# Side-chain replacements in a nanobody designed against YbdF

The target was the uncharacterized protein YbdF from Escherichia coli O157:H7.

Target sequence: MDKQSLHETAKRLALELPFVELCWPFGPEFDVFKIGGKIFMLSSELRGVPFINLKSDPQKSLLNQQIYPSIKPGYHMNKKHWISVYPGEEISEALLRDLINDSWNLVVDGLAKRDQKRVRPG

Starting nanobody (VHH), numbered sequentially rather than by an antibody scheme: EVQLVESGGGLVQAGGSLRLSCAASGFKFGMYIDGWYRQAPGKQRVVVASIDPLGGTEYPDSVKGRFTISRDNAKNTVYLQMNSLKPEDTAVYYCAKERVLNPEELHWGQGTQVTVSS

Predicted starting complex, target first:
């Protein structure tokens, strides 16, 4: 996944998920993606390098950081529960989809049960 | 232009409580990390509480369970509730504000003295 495509691919994949709201609660520097009023993805760039912040299970987060050089502890986020994904050849669209879907599901799992049923059609 | 003003420091007996406030003004709208630091005489300034943009908090073991950072975005104010104070907590307390996408933009307050008598 190169620098030019990380944000557009992540945005497309996130917006394919049910009931995702794109908003700017911190201004234009961060694209913020919410489900049920809770953030599951942020995208921005630092010194011209794009990145994506995602919620992740702590054990899976540590494993992914060991396997994928472009996955690091969450930039200015709770490092136990958040990761940062940077451009890198090892970051495929399939991997990015899995990480985004995992984050969406983790956030949805934390919603009230009525809200979980509302956003999970099936 | 940008300004951080601490208040709420003072003299308190061991076992007592204090609530520090940090009023922010002049900051550009954006994503910030807020923190409280302290510096005892002859020691390095160290973090005692931080709150990330999503509300996640972190504390060193020396104050965990006794200190609580909170933020009121409507008032542009960050608080440090300090309970069960010990003489070892005696220090100048500083609030700090860091813009997430510009880590060189770290701002400090002037500090407020907290003195805990035995």
């Amino acid at each position: 996944m190169d620098k030019q495509s990380l944000h557009e691919t992540a945005k497309r994949l996130a917006l394919e998920l049910p009931f995702v709201e794109l908003c700017w609660p911190f201004g234009p520097e961060f694209d913020v993606f919410k489900i049920g009023g809770k953030i599951f993805m942020l995208s921005s760039e630092l010194r011209g390098v794009p990145f994506i912040n995602l919620k992740s299970d702590p054990q899976k987060s540590l494993l992914n950081q060991q396997i994928y050089p472009s996955i690091k502890p969450g930039y200015h986020m709770n490092k136990k529960h958040w990761i940062s994904v940077y451009p890198g050849e090892e970051i495929s669209e399939a991997l990015l989809r899995d990480l985004i879907n995992d984050s969406w599901n983790l956030v949805v799992d934390g919603l009230a049960k009525r809200d979980q049923k509302r956003v999970r059609p099936g | 232009e940008v300004q951080l003003v601490e208040s709420g420091g003072g003299l308190v007996q061991a076992g007592g409580s204090l609530r520090l406030s940090c009023a922010a003004s002049g900051f550009k709208f954006g994503m910030y990390i807020d923190g409280w630091y302290r510096q005892a005489p002859g020691k390095q300034r160290v973090v005692v509480a931080s709150i990330d943009p999503l509300g996640g908090t972190e504390y060193p073991d020396s104050v965990k369970g006794r200190f609580t950072i909170s933020r009121d975005n409507a008032k542009n104010t960050v608080y440090l509730q300090m309970n069960s104070l010990k003489p070892e907590d005696t220090a100048v307390y500083y609030c700090a504000k860091e813009r997430v996408l510009n880590p060189e933009e770290l701002h400090w307050g002037q500090g407020t003295q907290v003195t805990v008598s035995s």

All structures were predicted, and effects on binding were computed from the modelled interfaces rather than measured.

## 1. G30F + E98Q + R99N

This variant scored below the starting design, which remained the running best. Originally, binder Arg99 formed a salt bridge with target Glu29, while Gly30 and Glu98 grazed target Phe26 and His76, respectively. The variant could not be placed reliably, so lost charge pairing and added bulk were only possible causes.

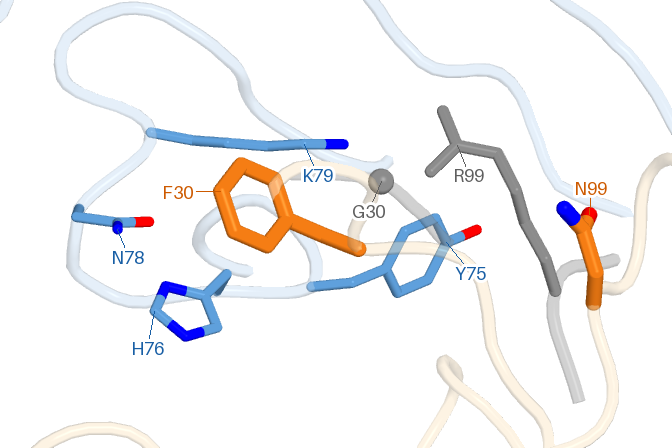
G30F and R99N near target Tyr75, His76, Asn78 and Lys79, with the old binder overlaid on the new pose (old side chains gray, new orange, target blue). The close-ups each come from a single predicted structure, whose polar contacts are dashed; the discussion ignores those that don't recur across predictions.

## 2. G30M + V100Q

The pair gave a predicted loss. Binder Val100 in CDR3 had rested against target Phe30, Tyr75 and His76, its backbone hydrogen-bonded to Tyr75. Polar glutamine may have suited this aromatic patch poorly, but no dependable pose emerged, and G30M could also have been responsible.

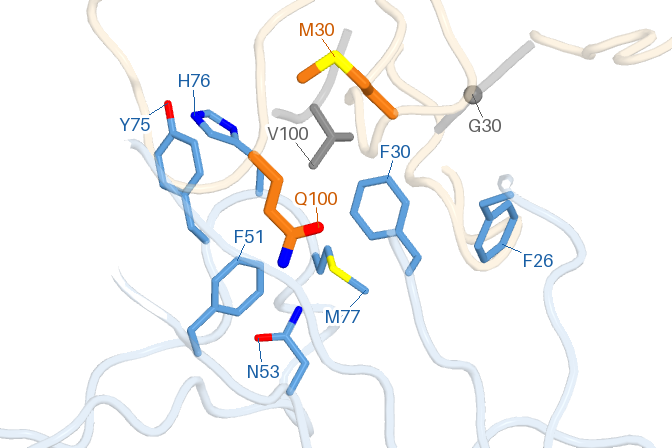
V100Q and G30M with target Phe26, Phe30, Tyr75 and His76.

## 3. F29A

F29A was predicted to impair binding. The CDR1 phenylalanine had covered target Pro25, Phe26 and Gly27, and with alanine the binder's placement became uncertain. The ring may have helped to position the starting design on this loop.

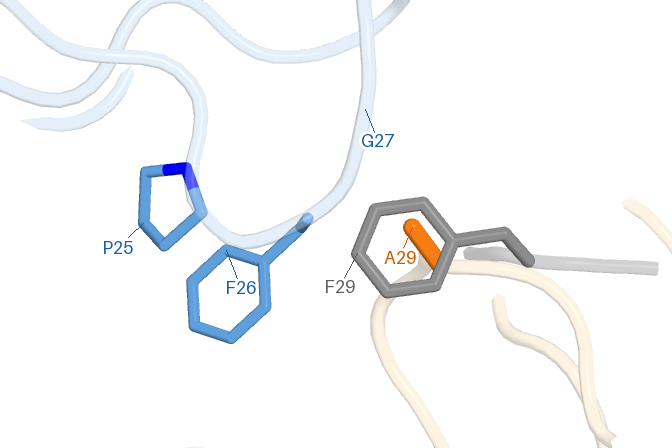
F29A beside target Pro25, Phe26 and Gly27.

## 4. F29Q + M31F

A slight predicted gain made this variant the running best. Binder Gln29 still lay against target Phe26 and Gly27, and Phe31 met the same hydrophobic group as methionine had: target Phe26, Phe30 and Leu42. The pose shifted, separating binder Leu54 from target Phe26 and binder Val100 from target Phe30. These contacts did not readily explain the gain.

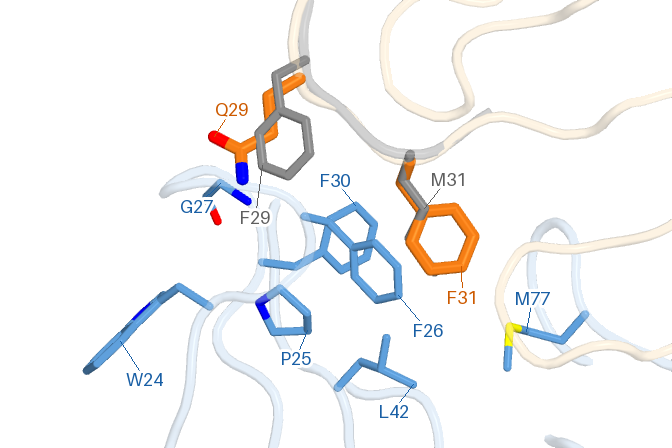
M31F and F29Q with target Phe26, Gly27, Phe30 and Leu42.

## 5. F31M + D34E + G56S

This combination scored about level with the running best and was not kept. Binder Met31 retained phenylalanine's partners, residue 34 had no stable contact in either form, and Ser56 brushed target Asn78. In a shifted pose, hydrogen bonds linked the backbones of binder Gly30 and target Phe26, and binder Asn102 to target Arg47, without net benefit.

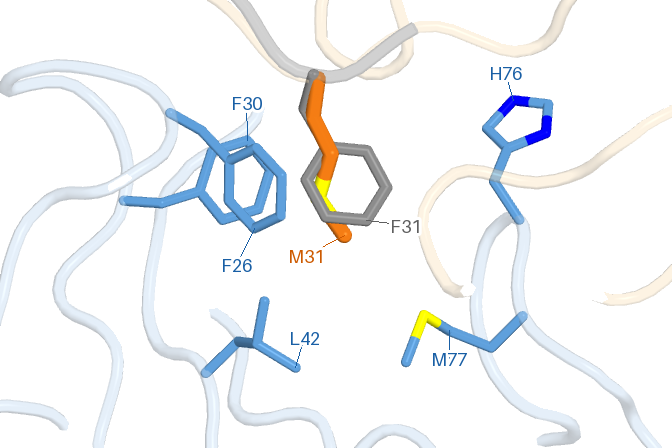
F31M among target Phe26, Phe30 and Leu42.

## 6. Q29L + F31M + E104D

Predicted binding was essentially unchanged, and the running best stood. Binder Leu29 and Met31 preserved their predecessors' contacts, whereas the shorter Asp104 lost the salt bridge to target Arg47. As the pose moved, binder Asp52 reached target Met77 and binder Val100 regained target Phe30, perhaps compensating.

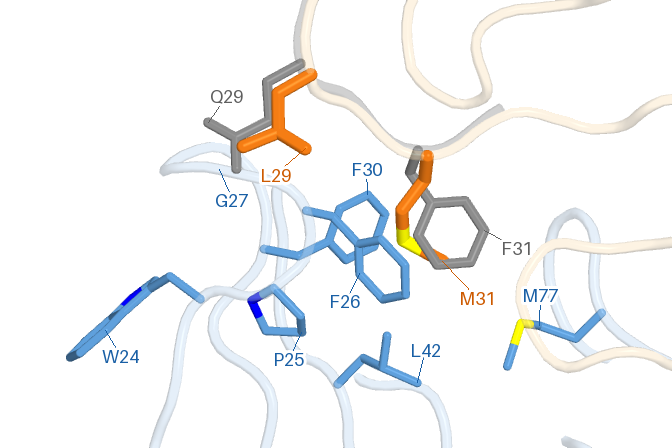
F31M and Q29L with target Phe26, Gly27, Phe30 and Leu42.

## 7. G56S

Alone, G56S made no appreciable predicted difference and was not adopted. Serine gave this CDR2 position a hydrogen bond to target Asn78 where glycine had no lasting contact, and binder Pro103 settled against target Arg47. A surface hydrogen bond competes with water, which may have limited its value here.

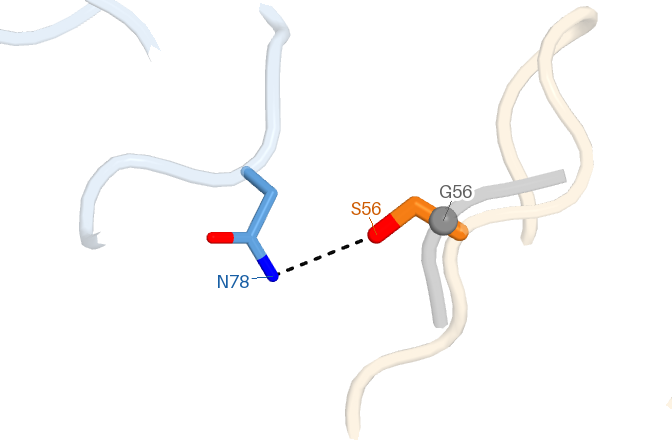
G56S beside target Asn78.

## 8. F31M + I33T + G56S

Together, these replacements were predicted to boost binding greatly, and the variant became the running best. Binder Thr33 hydrogen-bonded to target His76, where isoleucine had offered only packing. Ser56 bonded to target Asn78, and Met31 kept the hydrophobic contacts. Binder Pro53 and Glu98 also closed against His76, and Val100 returned to target Phe30.

A small hydroxyl-bearing side chain plausibly suited the polar histidine ring. The other two replacements had appeared together without benefit in variant 5, but I33T was never tested alone, so the gain could be assigned only to the combination.

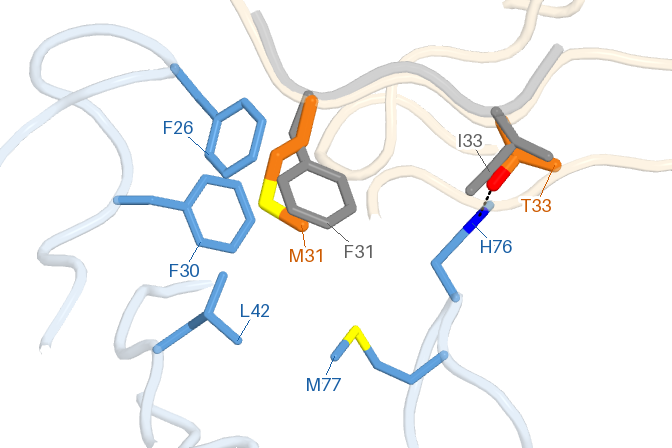
F31M and I33T with target Phe26, Phe30, Leu42 and His76.

## 9. Q29F + S56G

These two reversions scored below the new running best. Binder Phe29 touched target Phe26 and Gly27 as glutamine had, and binder Leu54 regained Phe26, but Gly56 gave up the hydrogen bond to target Asn78. That bond may have mattered more in this background, although the replacements were not separated.

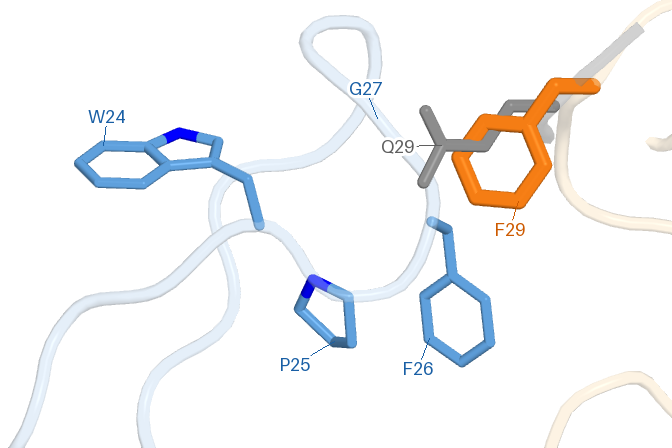
Q29F beside target Trp24 to Gly27.

## 10. Q29R + S56G + E104D

The outcome was a predicted loss. Binder Arg29 kept the packing with target Phe26 and Gly27 and added a hydrogen bond to the Trp24 backbone. Binder Asp104 this time maintained the salt bridge with target Arg47. The missing bond to target Asn78, shared with variant 9, was one possible cause.

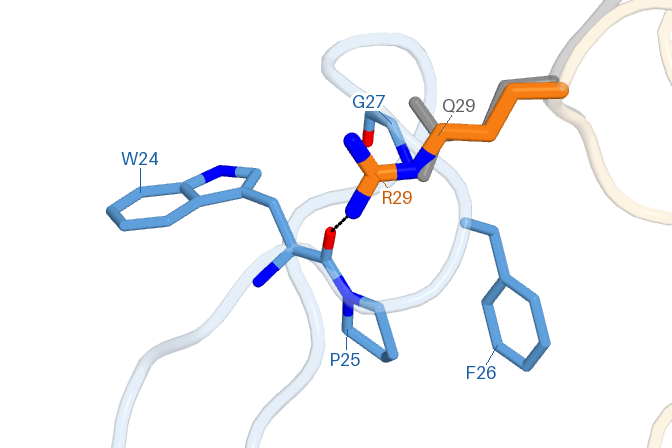
Q29R with target Trp24, Pro25, Phe26 and Gly27.

## 11. M31W + D52H + P103Y

This variant scored far below the running best and yielded no trustworthy pose. Binder Met31 had fitted against target Phe26, Phe30 and Leu42, while Asp52 had contacted target Met77 and hydrogen-bonded to the Asn78 backbone. Binder Pro103 had only skimmed target Leu46, Arg47 and Tyr75. Three larger aromatic side chains may have been too much for this surface to accommodate.

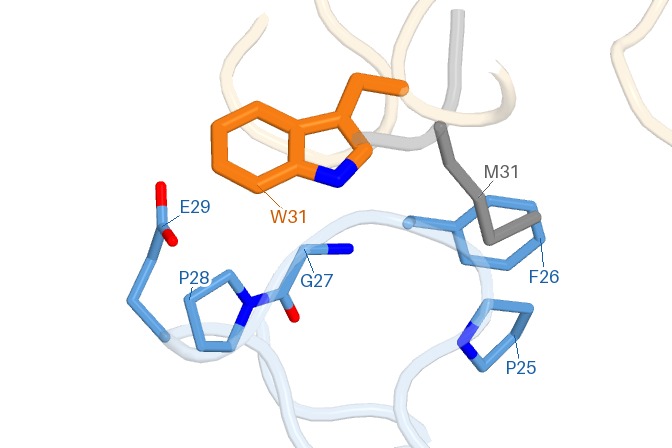
M31W near target Pro25 to Glu29, with the old binder overlaid on the new pose.

## 12. Q29R + M31F

The pair was predicted to diminish binding. Binder Arg29 left target Gly27, lay against Pro25 and Phe26, and hydrogen-bonded to the Pro25 backbone. Binder Phe31 added contact with target Met77 and a backbone hydrogen bond to target Glu29. Binder Asp52 and Leu54 also gained packing, but Val100 lost target Phe30. That loss had also accompanied the slight gain in variant 4, so the contacts offered no clear explanation.

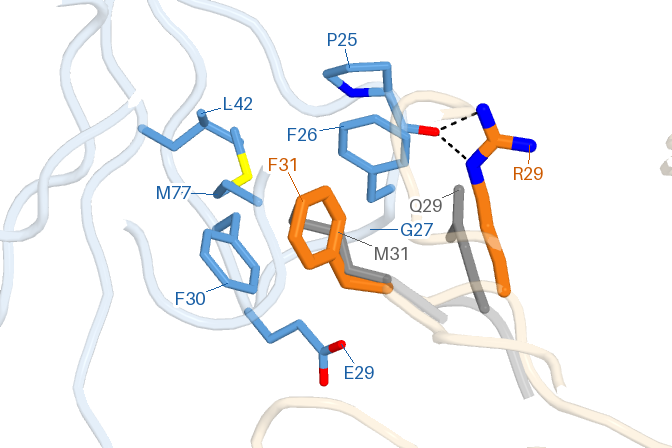
M31F and Q29R with target Pro25, Phe26, Glu29, Phe30 and Met77.

## 13. Q29R + P53A + R99K

A predicted loss followed these replacements. Binder Arg29 traded packing for hydrogen bonds to the backbone of target Trp24 and Pro25, and Ala53 touched target Phe26 instead of His76. Binder Lys99, though still positive, did not sustain the salt bridge with target Glu29.

Target His76 also lost binder Thr33 and Glu98, and the Asn78 backbone lost its bond to binder Asp52. These losses apparently outweighed new contacts from binder Val100 and Leu101 to target His76 and Tyr75, respectively.

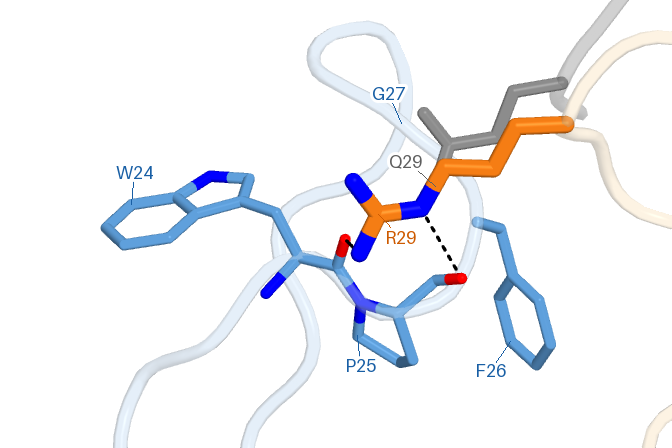
Q29R alongside target Trp24 to Gly27.

## 14. P103Y

P103Y alone produced a large predicted loss. The CDR3 proline had lightly touched target Leu46, Arg47 and Tyr75; tyrosine grazed only Arg47. Binder Asn102 and Glu104 gained hydrogen bonds to target Glu29 and Tyr75, respectively, while binder Pro53 left target His76. These changes hardly accounted for the size of the loss. Because proline restricts the backbone, it may have served mainly to shape the loop.

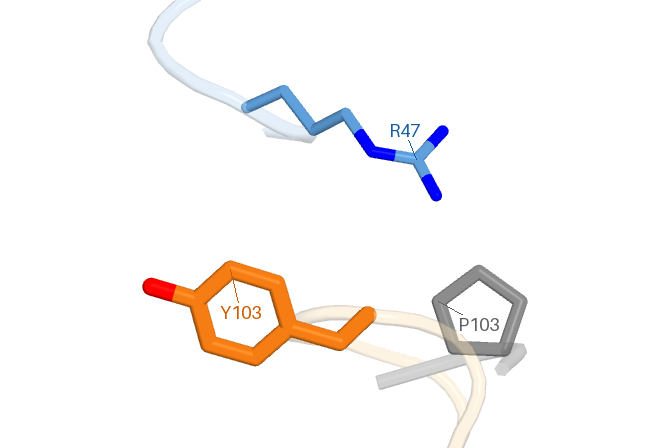
P103Y near target Arg47, with the old binder overlaid on the new pose.

## 15. T33L + D52L + E98R

This set was predicted to impair binding severely, and the complex could not be modelled with confidence. Binder Thr33 and Asp52 had hydrogen-bonded to target His76 and the Asn78 backbone, which leucine side chains cannot do. E98R also reversed a charge lying against His76. Together, the replacements probably spoiled the polar match to this target loop.

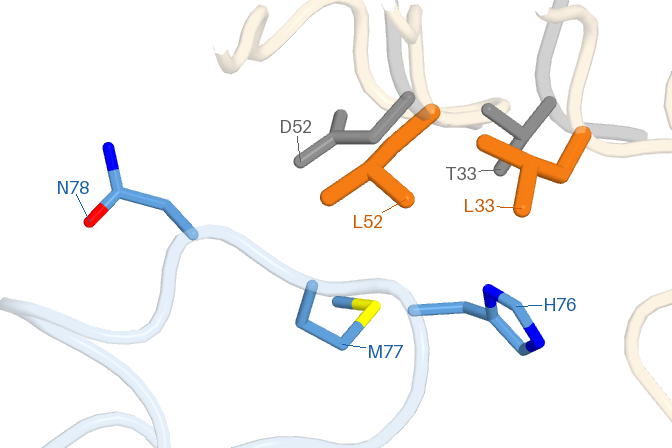
D52L and T33L with target His76, Met77 and Asn78.

## 16. P53S + S56F

This CDR2 variant scored below the running best. Binder Ser53 contacted target Phe26 in place of His76, and Phe56 lay against target Asn78 and Trp82 without serine's hydrogen bond. Binder Asp52 lost its bond to the Asn78 backbone too. The added aromatic packing seemingly did not offset these changes.

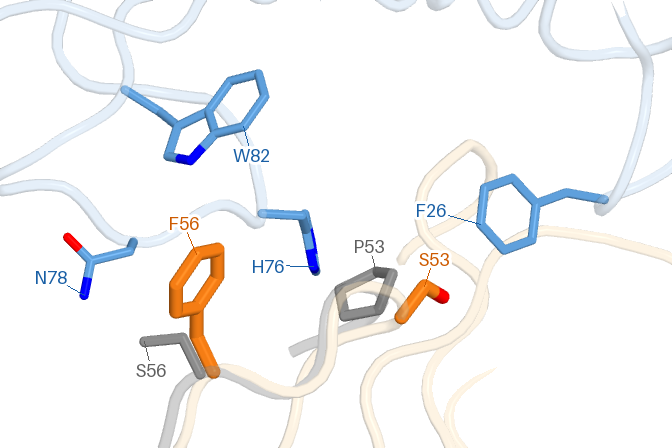
S56F and P53S with target Phe26, His76, Asn78 and Trp82.

## 17. Q29G

Q29G was predicted to improve binding slightly and was carried into the running best. Glycine gave up glutamine's packing with target Phe26 and Gly27, keeping only a glancing contact with Phe26, while the backbone of binder Met31 gained a hydrogen bond to target Glu29. Added flexibility may have let CDR1 settle against the target. The contrast with F29A could reflect either glycine's backbone freedom or the different background.

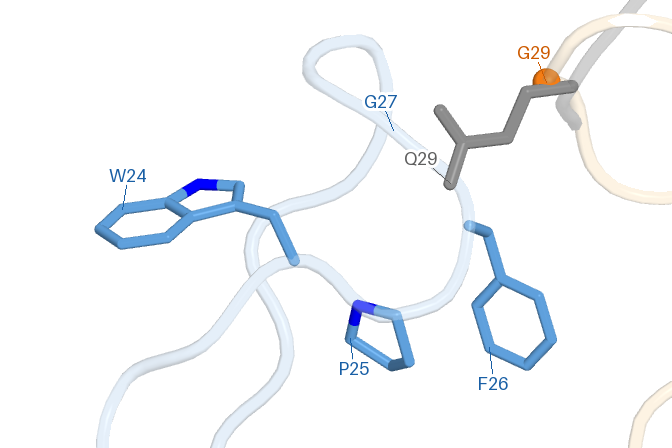
Q29G beside target Trp24 to Gly27.

## 18. P53G

P53G led to a predicted loss and was not kept. In the running best, binder Pro53 rested on target Phe26 and His76, whereas glycine scarcely reached Phe26. Binder Leu54 gained target Leu42, but Met31 lost both that contact and its bond to target Glu29. The proline ring probably supplied both packing and rigidity.

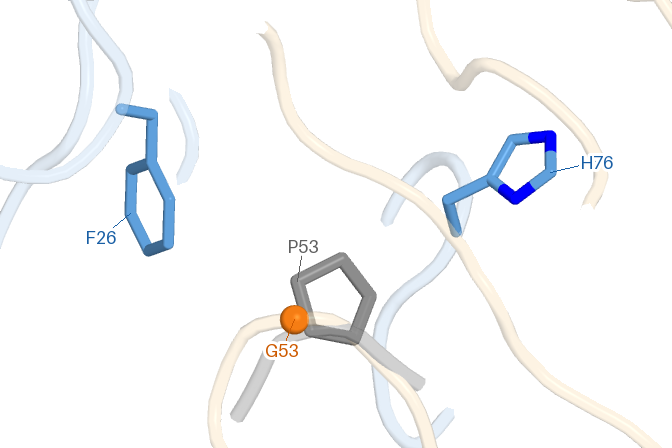
P53G with target Phe26 and His76.

## The best design and what YbdF favored

Variant 17 was the best overall. It carried F29G + I33T + G56S relative to the starting design and scored far above it, with a moderately confident predicted interface.

Final sequence: EVQLVESGGGLVQAGGSLRLSCAASGFKGGMYTDGWYRQAPGKQRVVVASIDPLGSTEYPDSVKGRFTISRDNAKNTVYLQMNSLKPEDTAVYYCAKERVLNPEELHWGQGTQVTVSS

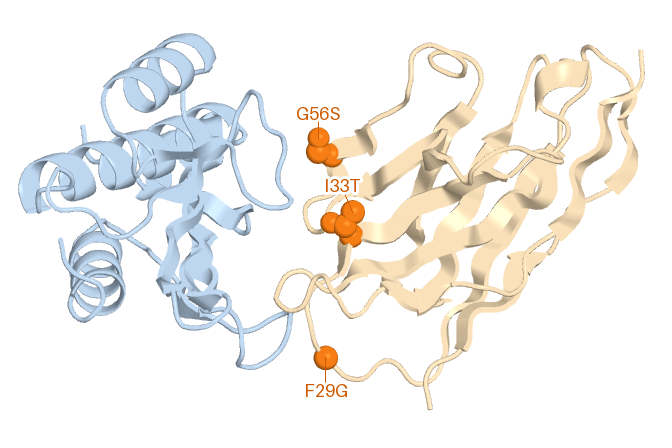
The final complex, with the target pale blue, the binder pale orange and side chains differing from the start as orange spheres.

The predictions favored hydrophobic packing alongside compact polar partners for the target's His76–Asn78 loop. Binder Met31 covered target Phe26, Phe30 and Leu42; Leu54 met target Ile39, Met77 and Trp82; and Val100 and Leu101 engaged the patch around target Phe30, Phe51 and Tyr75. Binder Thr33, Asp52 and Ser56 supplied hydrogen bonds to the loop, while Arg99 and Glu104 paired with target Glu29 and Arg47. Most of these roles were inferred from contacts or combined replacements.

Single replacements supported keeping binder Pro53 and Pro103 and, slightly, glycine at position 29. The predictions disfavored combinations that put bulk at binder position 30, arginine at 29 or tryptophan at 31, replaced Arg99 or Val100, or removed the hydrogen bonds to target His76 and Asn78.